The target was a response regulatory domain-containing protein from Cystobacterineae.

Target sequence: MSLPTTEELIPVLGPDAKERTERSDELKVEPVRSAVLVVEDDPSHREILVEMLAGWGYEPLPVGSAEEAEFAVRNKRMDAAIVDVFLPGRSGATLMSRLRERFPQAVLIGVSAMSDSAMARKCKGLGADLFIGKPLNPERLSEALQSKHTSWH

Starting minibinder sequence: NPKKLSKKQRKNFRHVVRLAKLLVKQFLGTKEGKKFAKAFPKLVKDPKFLEHIRKAMSTEVKALKDFAKRQGFDLTDGEVAQIFSRILVAILQ

The two are predicted to dock like this:
Amino acid sequence: MSLPTTEELIPVLGPDAKERTERSDELKVEPVRSAVLVVEDDPSHREILVEMLAGWGYEPLPVGSAEEAEFAVRNKRMDAAIVDVFLPGRSGATLMSRLRERFPQAVLIGVSAMSDSAMARKCKGLGADLFIGKPLNPERLSEALQSKHTSWH
Amino acid sequence: NPKKLSKKQRKNFRHVVRLAKLLVKQFLGTKEGKKFAKAFPKLVKDPKFLEHIRKAMSTEVKALKDFAKRQGFDLTDGEVAQIFSRILVAILQ
Repeated sequence: MSLPTTEELIPVLGPDAKERTERSDELKVEPVRSAVLVVEDDPSHREILVEMLAGWGYEPLPVGSAEEAEFAVRNKRMDAAIVDVFLPGRSGATLMSRLRERFPQAVLIGVSAMSDSAMARKCKGLGADLFIGKPLNPERLSEALQSKHTSWH
Repeated sequence: NPKKLSKKQRKNFRHVVRLAKLLVKQFLGTKEGKKFAKAFPKLVKDPKFLEHIRKAMSTEVKALKDFAKRQGFDLTDGEVAQIFSRILVAILQ
């Protein structure tokens, strides 16, 4: 079974009158966080995050566990992190706190399938700047990565 | 005129296509996606096939539209459904 190539899908854009912004590079030139740790044990969700980050011009550092996360950043700068707070073994909460301590200036974003105000407050208490519920809204994630301020709405 | 994309636009569209493939694969792994896949032989023959995709994958349609806009492509729901349909056919047929 062969998935369609990019070239095979270009005709969907049509020969006529589909407007697109001419400033796509402006959207990608916003101040960058060059290295973004992605901690997600579900391979499918991890790949989606990696593709979005790469498309926005970030360098994703994808890992499937808290232990891998600590290894991945031991010799690297980390400008931001996206951490699933429900990693196996409750290790997501411990990781978030350690990342905040080690990287006090990084943007730390908690993600969870449980998206209520109590979970958002818990993530902030662990050191997160922002909380984003699953399924992930790309616009919310992109805005969070470009900003240091916290929004829990 | 044939639709010609610049080198930059083609690179950006490649990201849109890769994300579309990942979103379809994720959908097919859900309870709703498995139900859709079971019904696929009948749905693909329905003249309203693209409408079935838009309804079943509404979250994914919005996600791809939002991402594509950042990549310079203002896609309609119909165009996204066409992209998803091509991927779904390739996976399920």

Every structure and binding outcome described here came from computational prediction, not from measurement.

The binder edit K3W left predicted binding essentially unchanged. K3, in a loop, had only grazed the target's I10, whereas tryptophan lay against target L13, A17, K18 and T21. The extra contact brought no evident benefit, and the starting design remained the current lead.

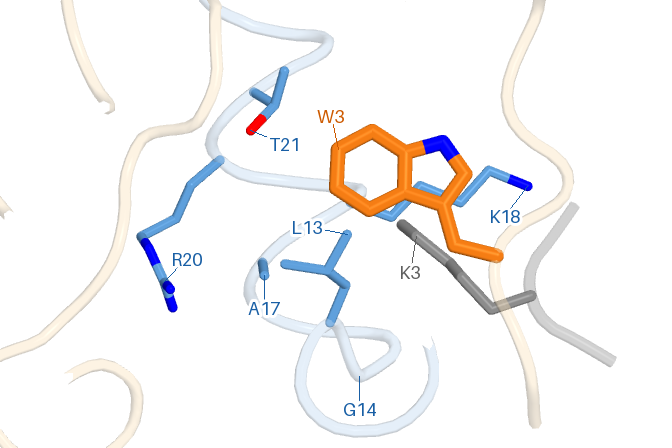
K3W near target L13, A17, K18 and T21, with the old side chain gray, the new one orange and target residues blue. Throughout, dashed lines are the polar contacts of just the one model drawn; some don't hold up in repeat predictions, and the text doesn't count them.

K8Q, in the binder's first helix, was predicted to be harmless. Lysine had brushed the target's D25, and neutral glutamine rested more fully against it, but the edit was not kept.

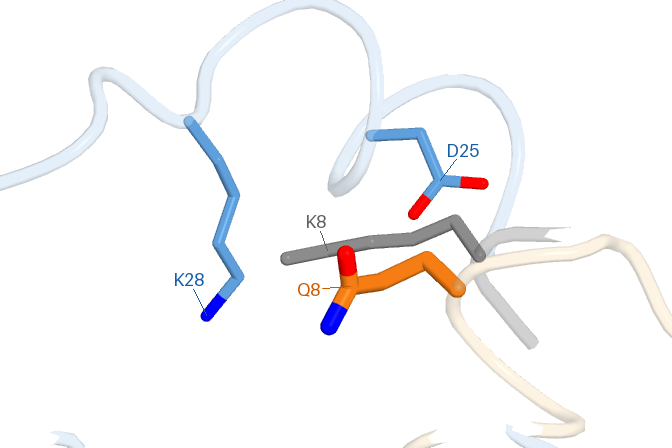
K8Q beside target D25 and K28.

F67W, in the third helix, ranked far lower. Phenylalanine had nestled against the target's hydrophobic M52 and W56, and the mutant could not be placed reliably on the target. The larger ring may not have fitted this patch.

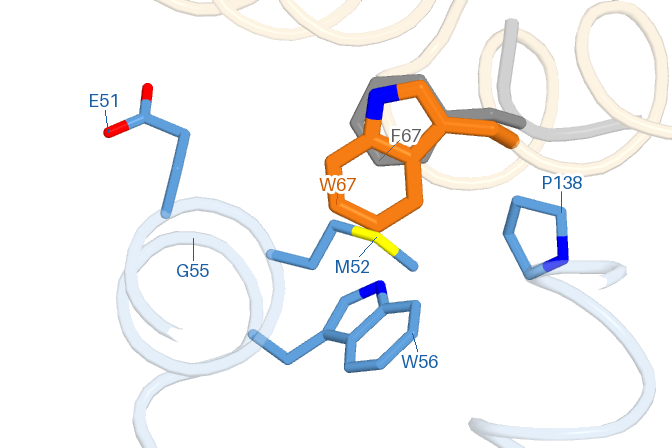
F67W with target M52, W56 and P138.

With H15R, in the first helix, predicted binding was greatly reduced. Histidine had hydrogen-bonded to target E51 while lying against A54 and G55. Arginine could in principle pair with a glutamate, yet no dependable complex emerged, suggesting that a compact ring suited the surface over these small target residues.

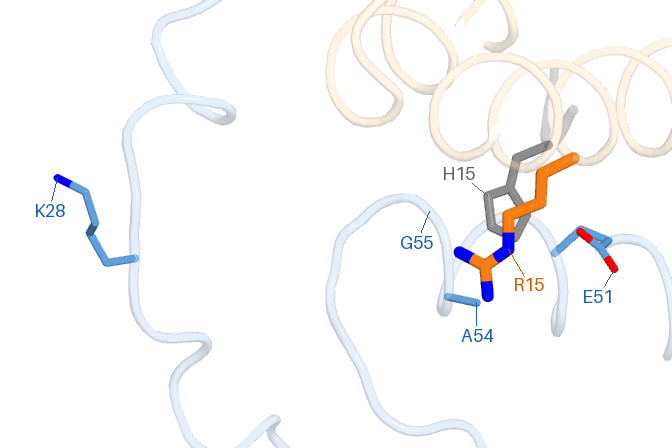
H15R with target E51, A54 and G55.

The double mutant K3Q/L22V scored far below the current lead and had no well-defined binding position. K3 had made little contact, while L22, in the first helix, had leaned on target E47, I48 and E51. That made the shorter, beta-branched valine the likelier cause, though this mutant alone could not separate the edits.

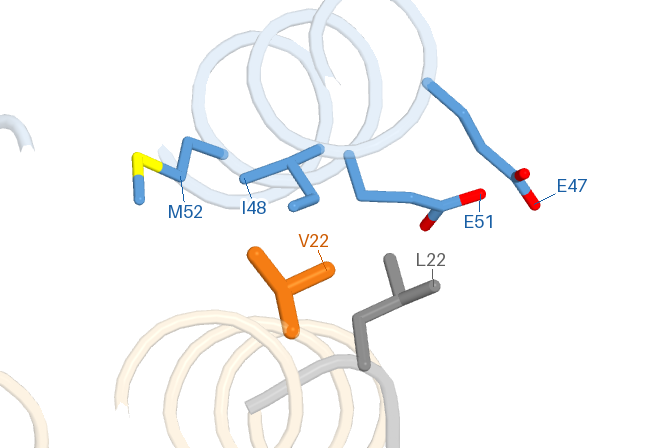
L22V with target E47, I48 and E51.

L22N/I83L also ranked much lower, again without a trustworthy complex. Polar asparagine replaced the leucine beside target I48, and the fourth-helix edit reshaped a side chain that had touched target V12. Either could have disturbed nonpolar packing.

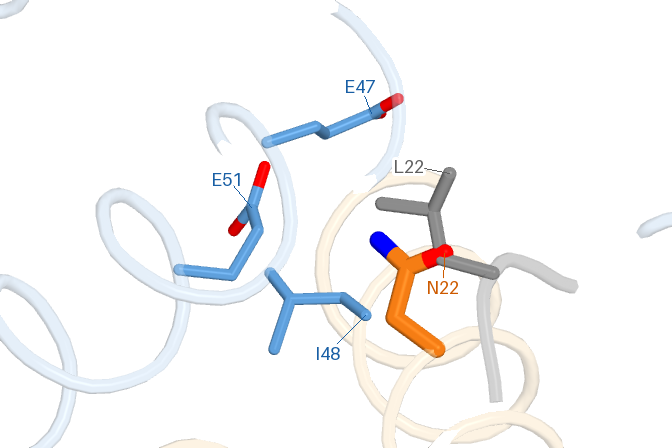
L22N beside target E47, I48 and E51.

E79Q, in the fourth helix, improved predicted binding. Glutamate had only skimmed target V12 and L13, but glutamine hydrogen-bonded to the backbone of both and settled against V12. An amide can donate hydrogen bonds to backbone carbonyls, which a charged carboxylate cannot, and this plausibly helped. The mutant became the current lead.

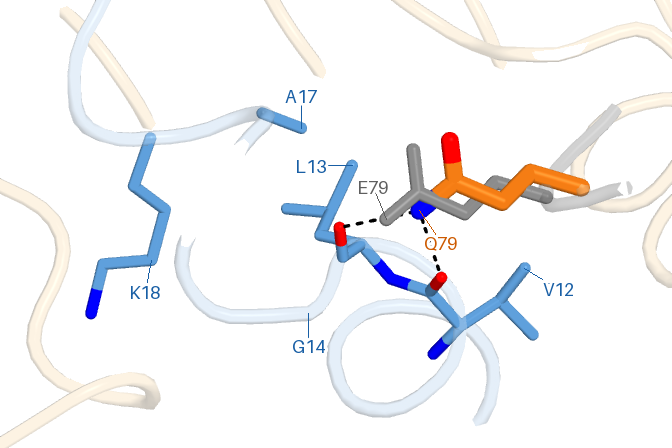
E79Q with target V12, L13 and G14.

K25Y, in the first helix, was predicted to be very harmful. In the current lead, lysine formed a salt bridge with target E47, and with tyrosine the binder's placement became uncertain. Losing the charge pair was a likely reason, although the ring's bulk may also have mattered.

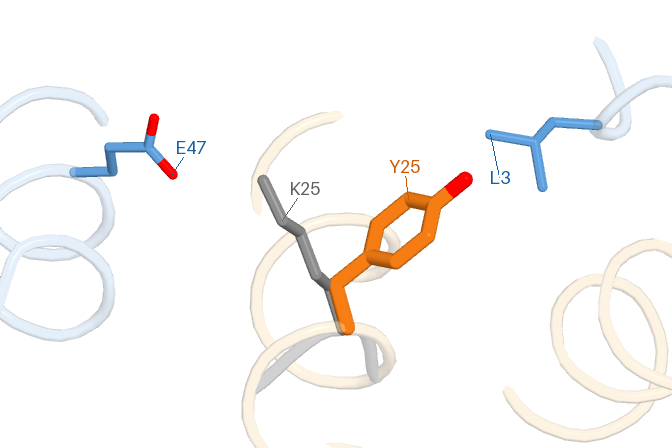
K25Y near target L3 and E47, with the mutant laid onto the earlier design's pose.

F67N sharply reduced predicted binding. The phenylalanine had contacted target M52, W56 and P138, and asparagine yielded no reliable arrangement. With both a larger aromatic and a small polar residue faring badly, the site appeared to need hydrophobicity of a particular size.

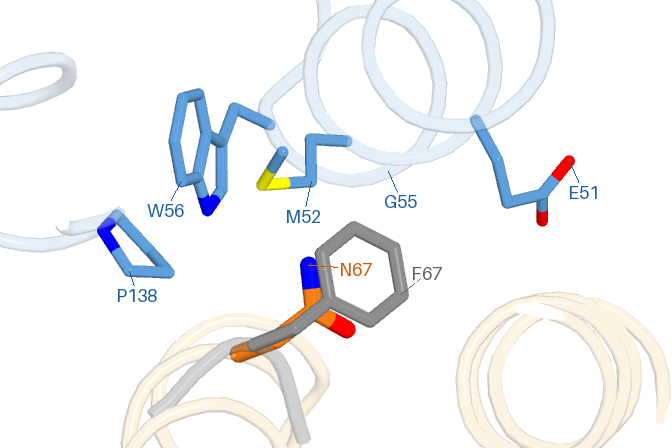
F67N among target M52, W56 and P138.

Q26Y, in the first helix, ranked higher. Glutamine had hydrogen-bonded to target H45 and touched both H45 and I48. Tyrosine preserved those interactions and also reached target S44, probably because its ring offered a broader surface while still carrying a polar group. The edit joined E79Q in the current lead.

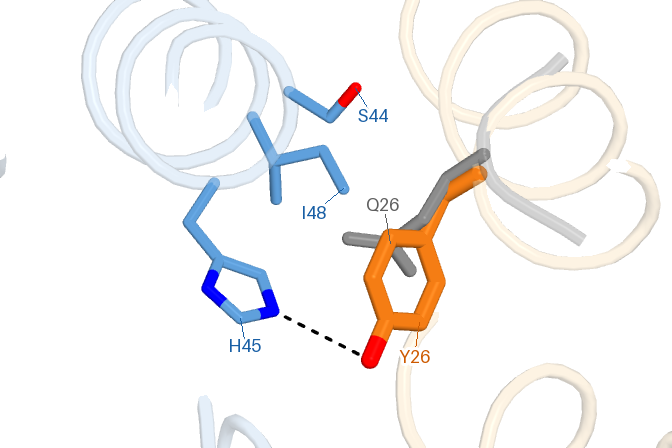
Q26Y with target S44, H45 and I48.

The third-helix mutant Q71K scored far below the current lead. Lysine, like glutamine, hydrogen-bonded to the backbone of target G55. Elsewhere, binder R18 gained a salt bridge with target E51 and binder R86 a hydrogen bond to the backbone of target E8, but binder H15 lost its packing against target A54 and G55. That loss may have mattered, though the contacts did not clearly explain so large a drop.

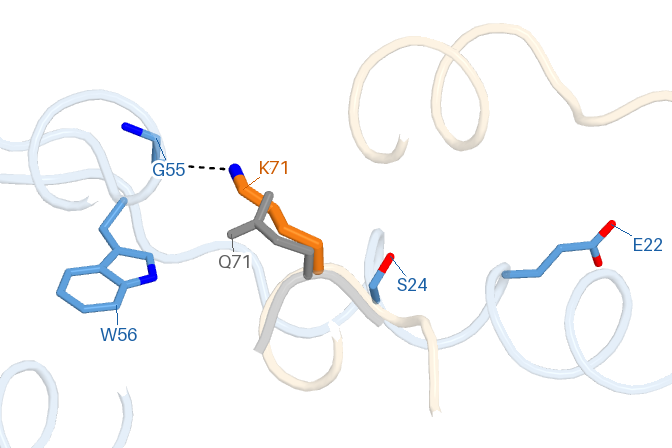
Q71K near target G55 and W56.

Y26H/Q79E left predicted binding about the same. Histidine stayed against target I48 and hydrogen-bonded to S44 instead of H45. The restored glutamate traded target V12 and L13 for a hydrogen bond to the G14 backbone and a salt bridge with R20, while binder H15 slipped off target A54. The new polar contacts may have offset the losses, but neither edit's share could be isolated. The current lead kept Y26 and Q79.

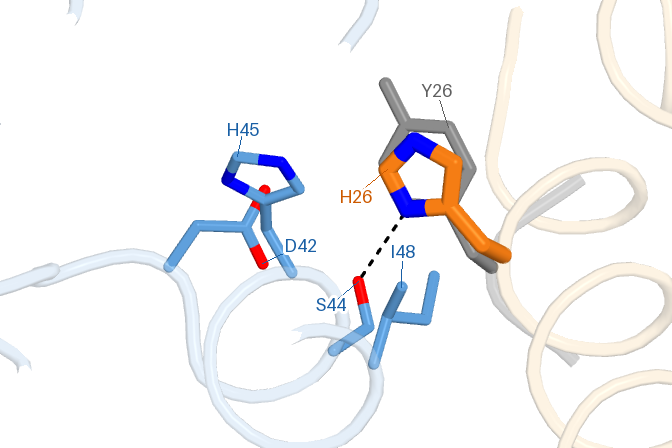
Y26H with target S44, H45 and I48.

V17Y, in the first helix, ranked far lower. Valine had sat against target T6 and L9. Tyrosine kept both and added packing and a backbone hydrogen bond at target P4. However, binder K21 lost its hold on target L3 and the P4 backbone, and binder I87 also parted from P4. The large ring seemed to win its contacts by displacing the target's N-terminal segment from other partners.

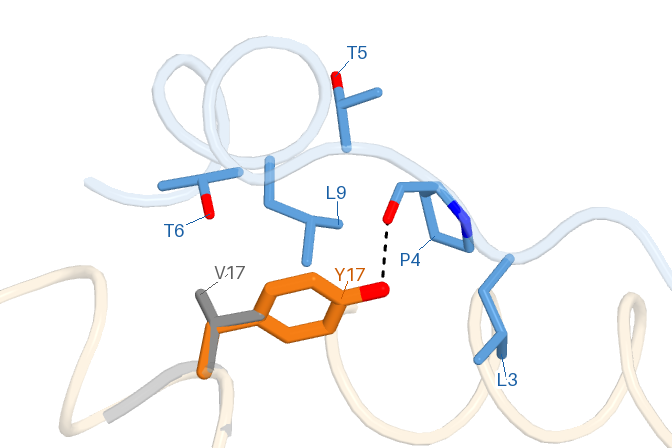
V17Y with target L3, P4, T6 and L9.

Q82D, in the fourth helix, was predicted to be harmless. Both side chains rested on target V12, suggesting some tolerance of length and charge here. Binder D74 picked up contact with target R20, and binder R86 with target V12, but the current lead stayed as it was.

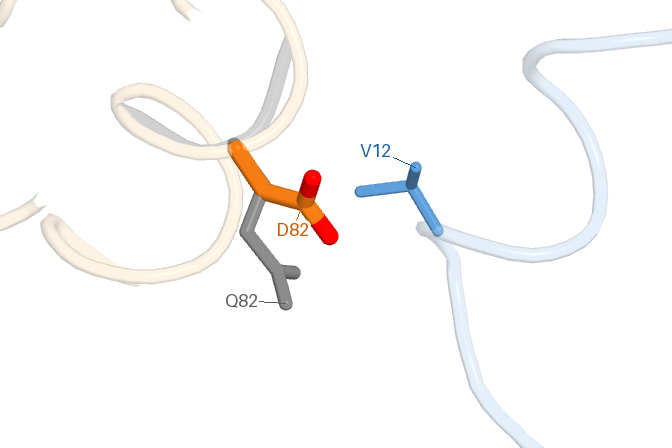
Q82D beside target V12.

K3Q on its own scored about level with the current lead and was not adopted. In that design, lysine touched target P15 and hydrogen-bonded to its backbone, whereas glutamine found no consistent partner. Binder L23 also lost contact with target I48, and binder Y26 its hydrogen bond to target H45, at no apparent cost. Although the background differed, this pointed further to L22V as the harmful half of K3Q/L22V.

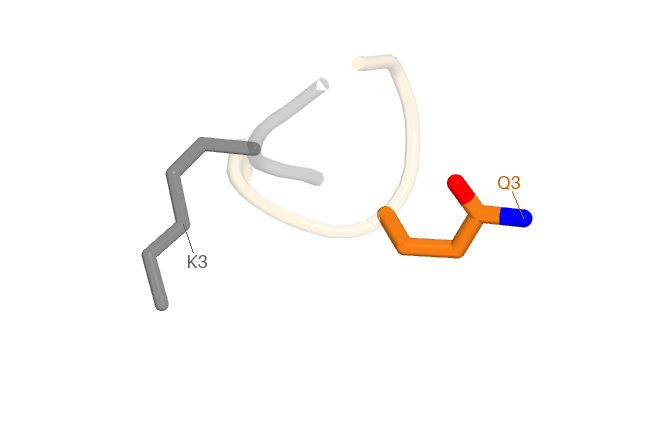
K3Q, with the old binder laid onto the new pose and no target residue near enough to draw.

A63I/R70L, both in the third helix, scored above the current lead. Alanine had rested on target P138, while isoleucine made only glancing contact with M52, P135, L136 and P138. Arginine had lain against target W56, and leucine extended that contact to P138 and E139. More hydrophobic side chains plausibly suited this largely nonpolar patch, though neither edit could be credited alone. Both were carried forward.

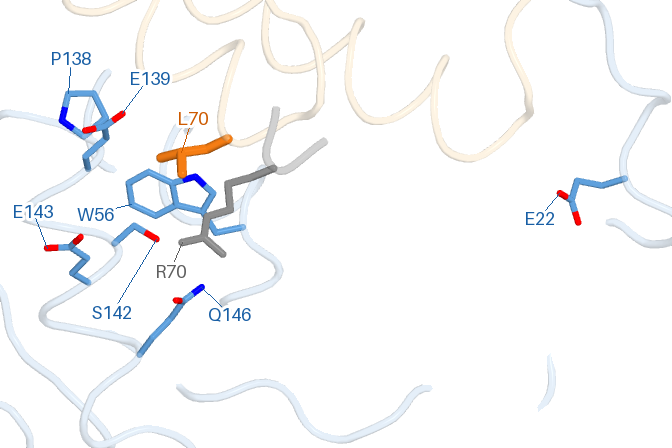
R70L with target W56, P138, E139 and S142.

L22Y greatly reduced predicted binding. Leucine had spanned target E47, I48 and E51, but tyrosine retained only I48. The salt bridge from binder K25 to target E47 disappeared, as did the contacts of binder H15 with target A54 and binder L70 with target P138. The ring was probably too bulky to fit without shifting the wider interface, and the edit was dropped.

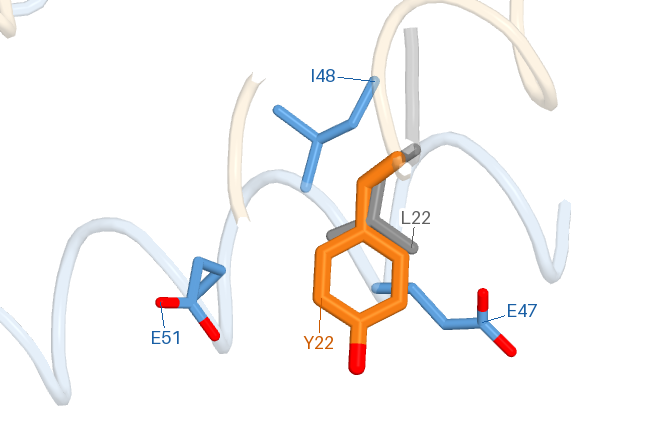
L22Y with target E47, I48 and E51.

The best design overall carried Q26Y/A63I/R70L/E79Q. It ranked far higher than the start, and its interface was predicted with confidence.

Final sequence: NPKKLSKKQRKNFRHVVRLAKLLVKYFLGTKEGKKFAKAFPKLVKDPKFLEHIRKAMSTEVKILKDFAKLQGFDLTDGQVAQIFSRILVAILQ

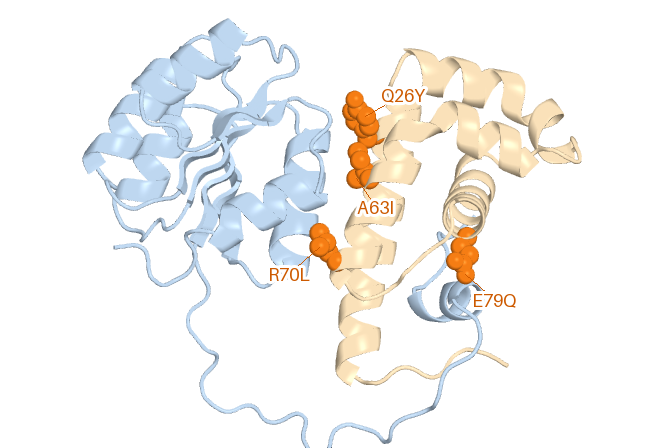
The whole final complex, with the target pale blue, the binder pale orange and side chains that differ from the start as orange spheres.

Taken together, the predictions favored a binder that covered two regions of the target with closely fitting side chains. On the first, the target helix bearing I48, M52 and W56 together with nearby P138, they preferred leucine at binder position 22 and phenylalanine at 67, supported by the hydrophobic pair I63 and L70. Around these, they favored side chains able to make polar contacts: binder H15 at target E51, K25 opposite target E47, Y26 along target S44, H45 and I48, and Q71 at the backbone of target G55.

On the second, the target's N-terminal stretch from L3 to L13, the predictions favored compact valine over tyrosine at binder position 17 and a backbone-bonding glutamine at 79, although glutamate was tolerated there alongside H26. Binder F13, K21, I83 and I87 also lined this stretch in the model but were never edited individually. Binder positions 3, 8 and 82 accepted the substitutions tried without gain. The changes to avoid, by these predictions, were resizing binder L22 or F67 or making them polar, putting a bulky ring at 17 or 25, and replacing H15 or Q71 with a long, positively charged side chain.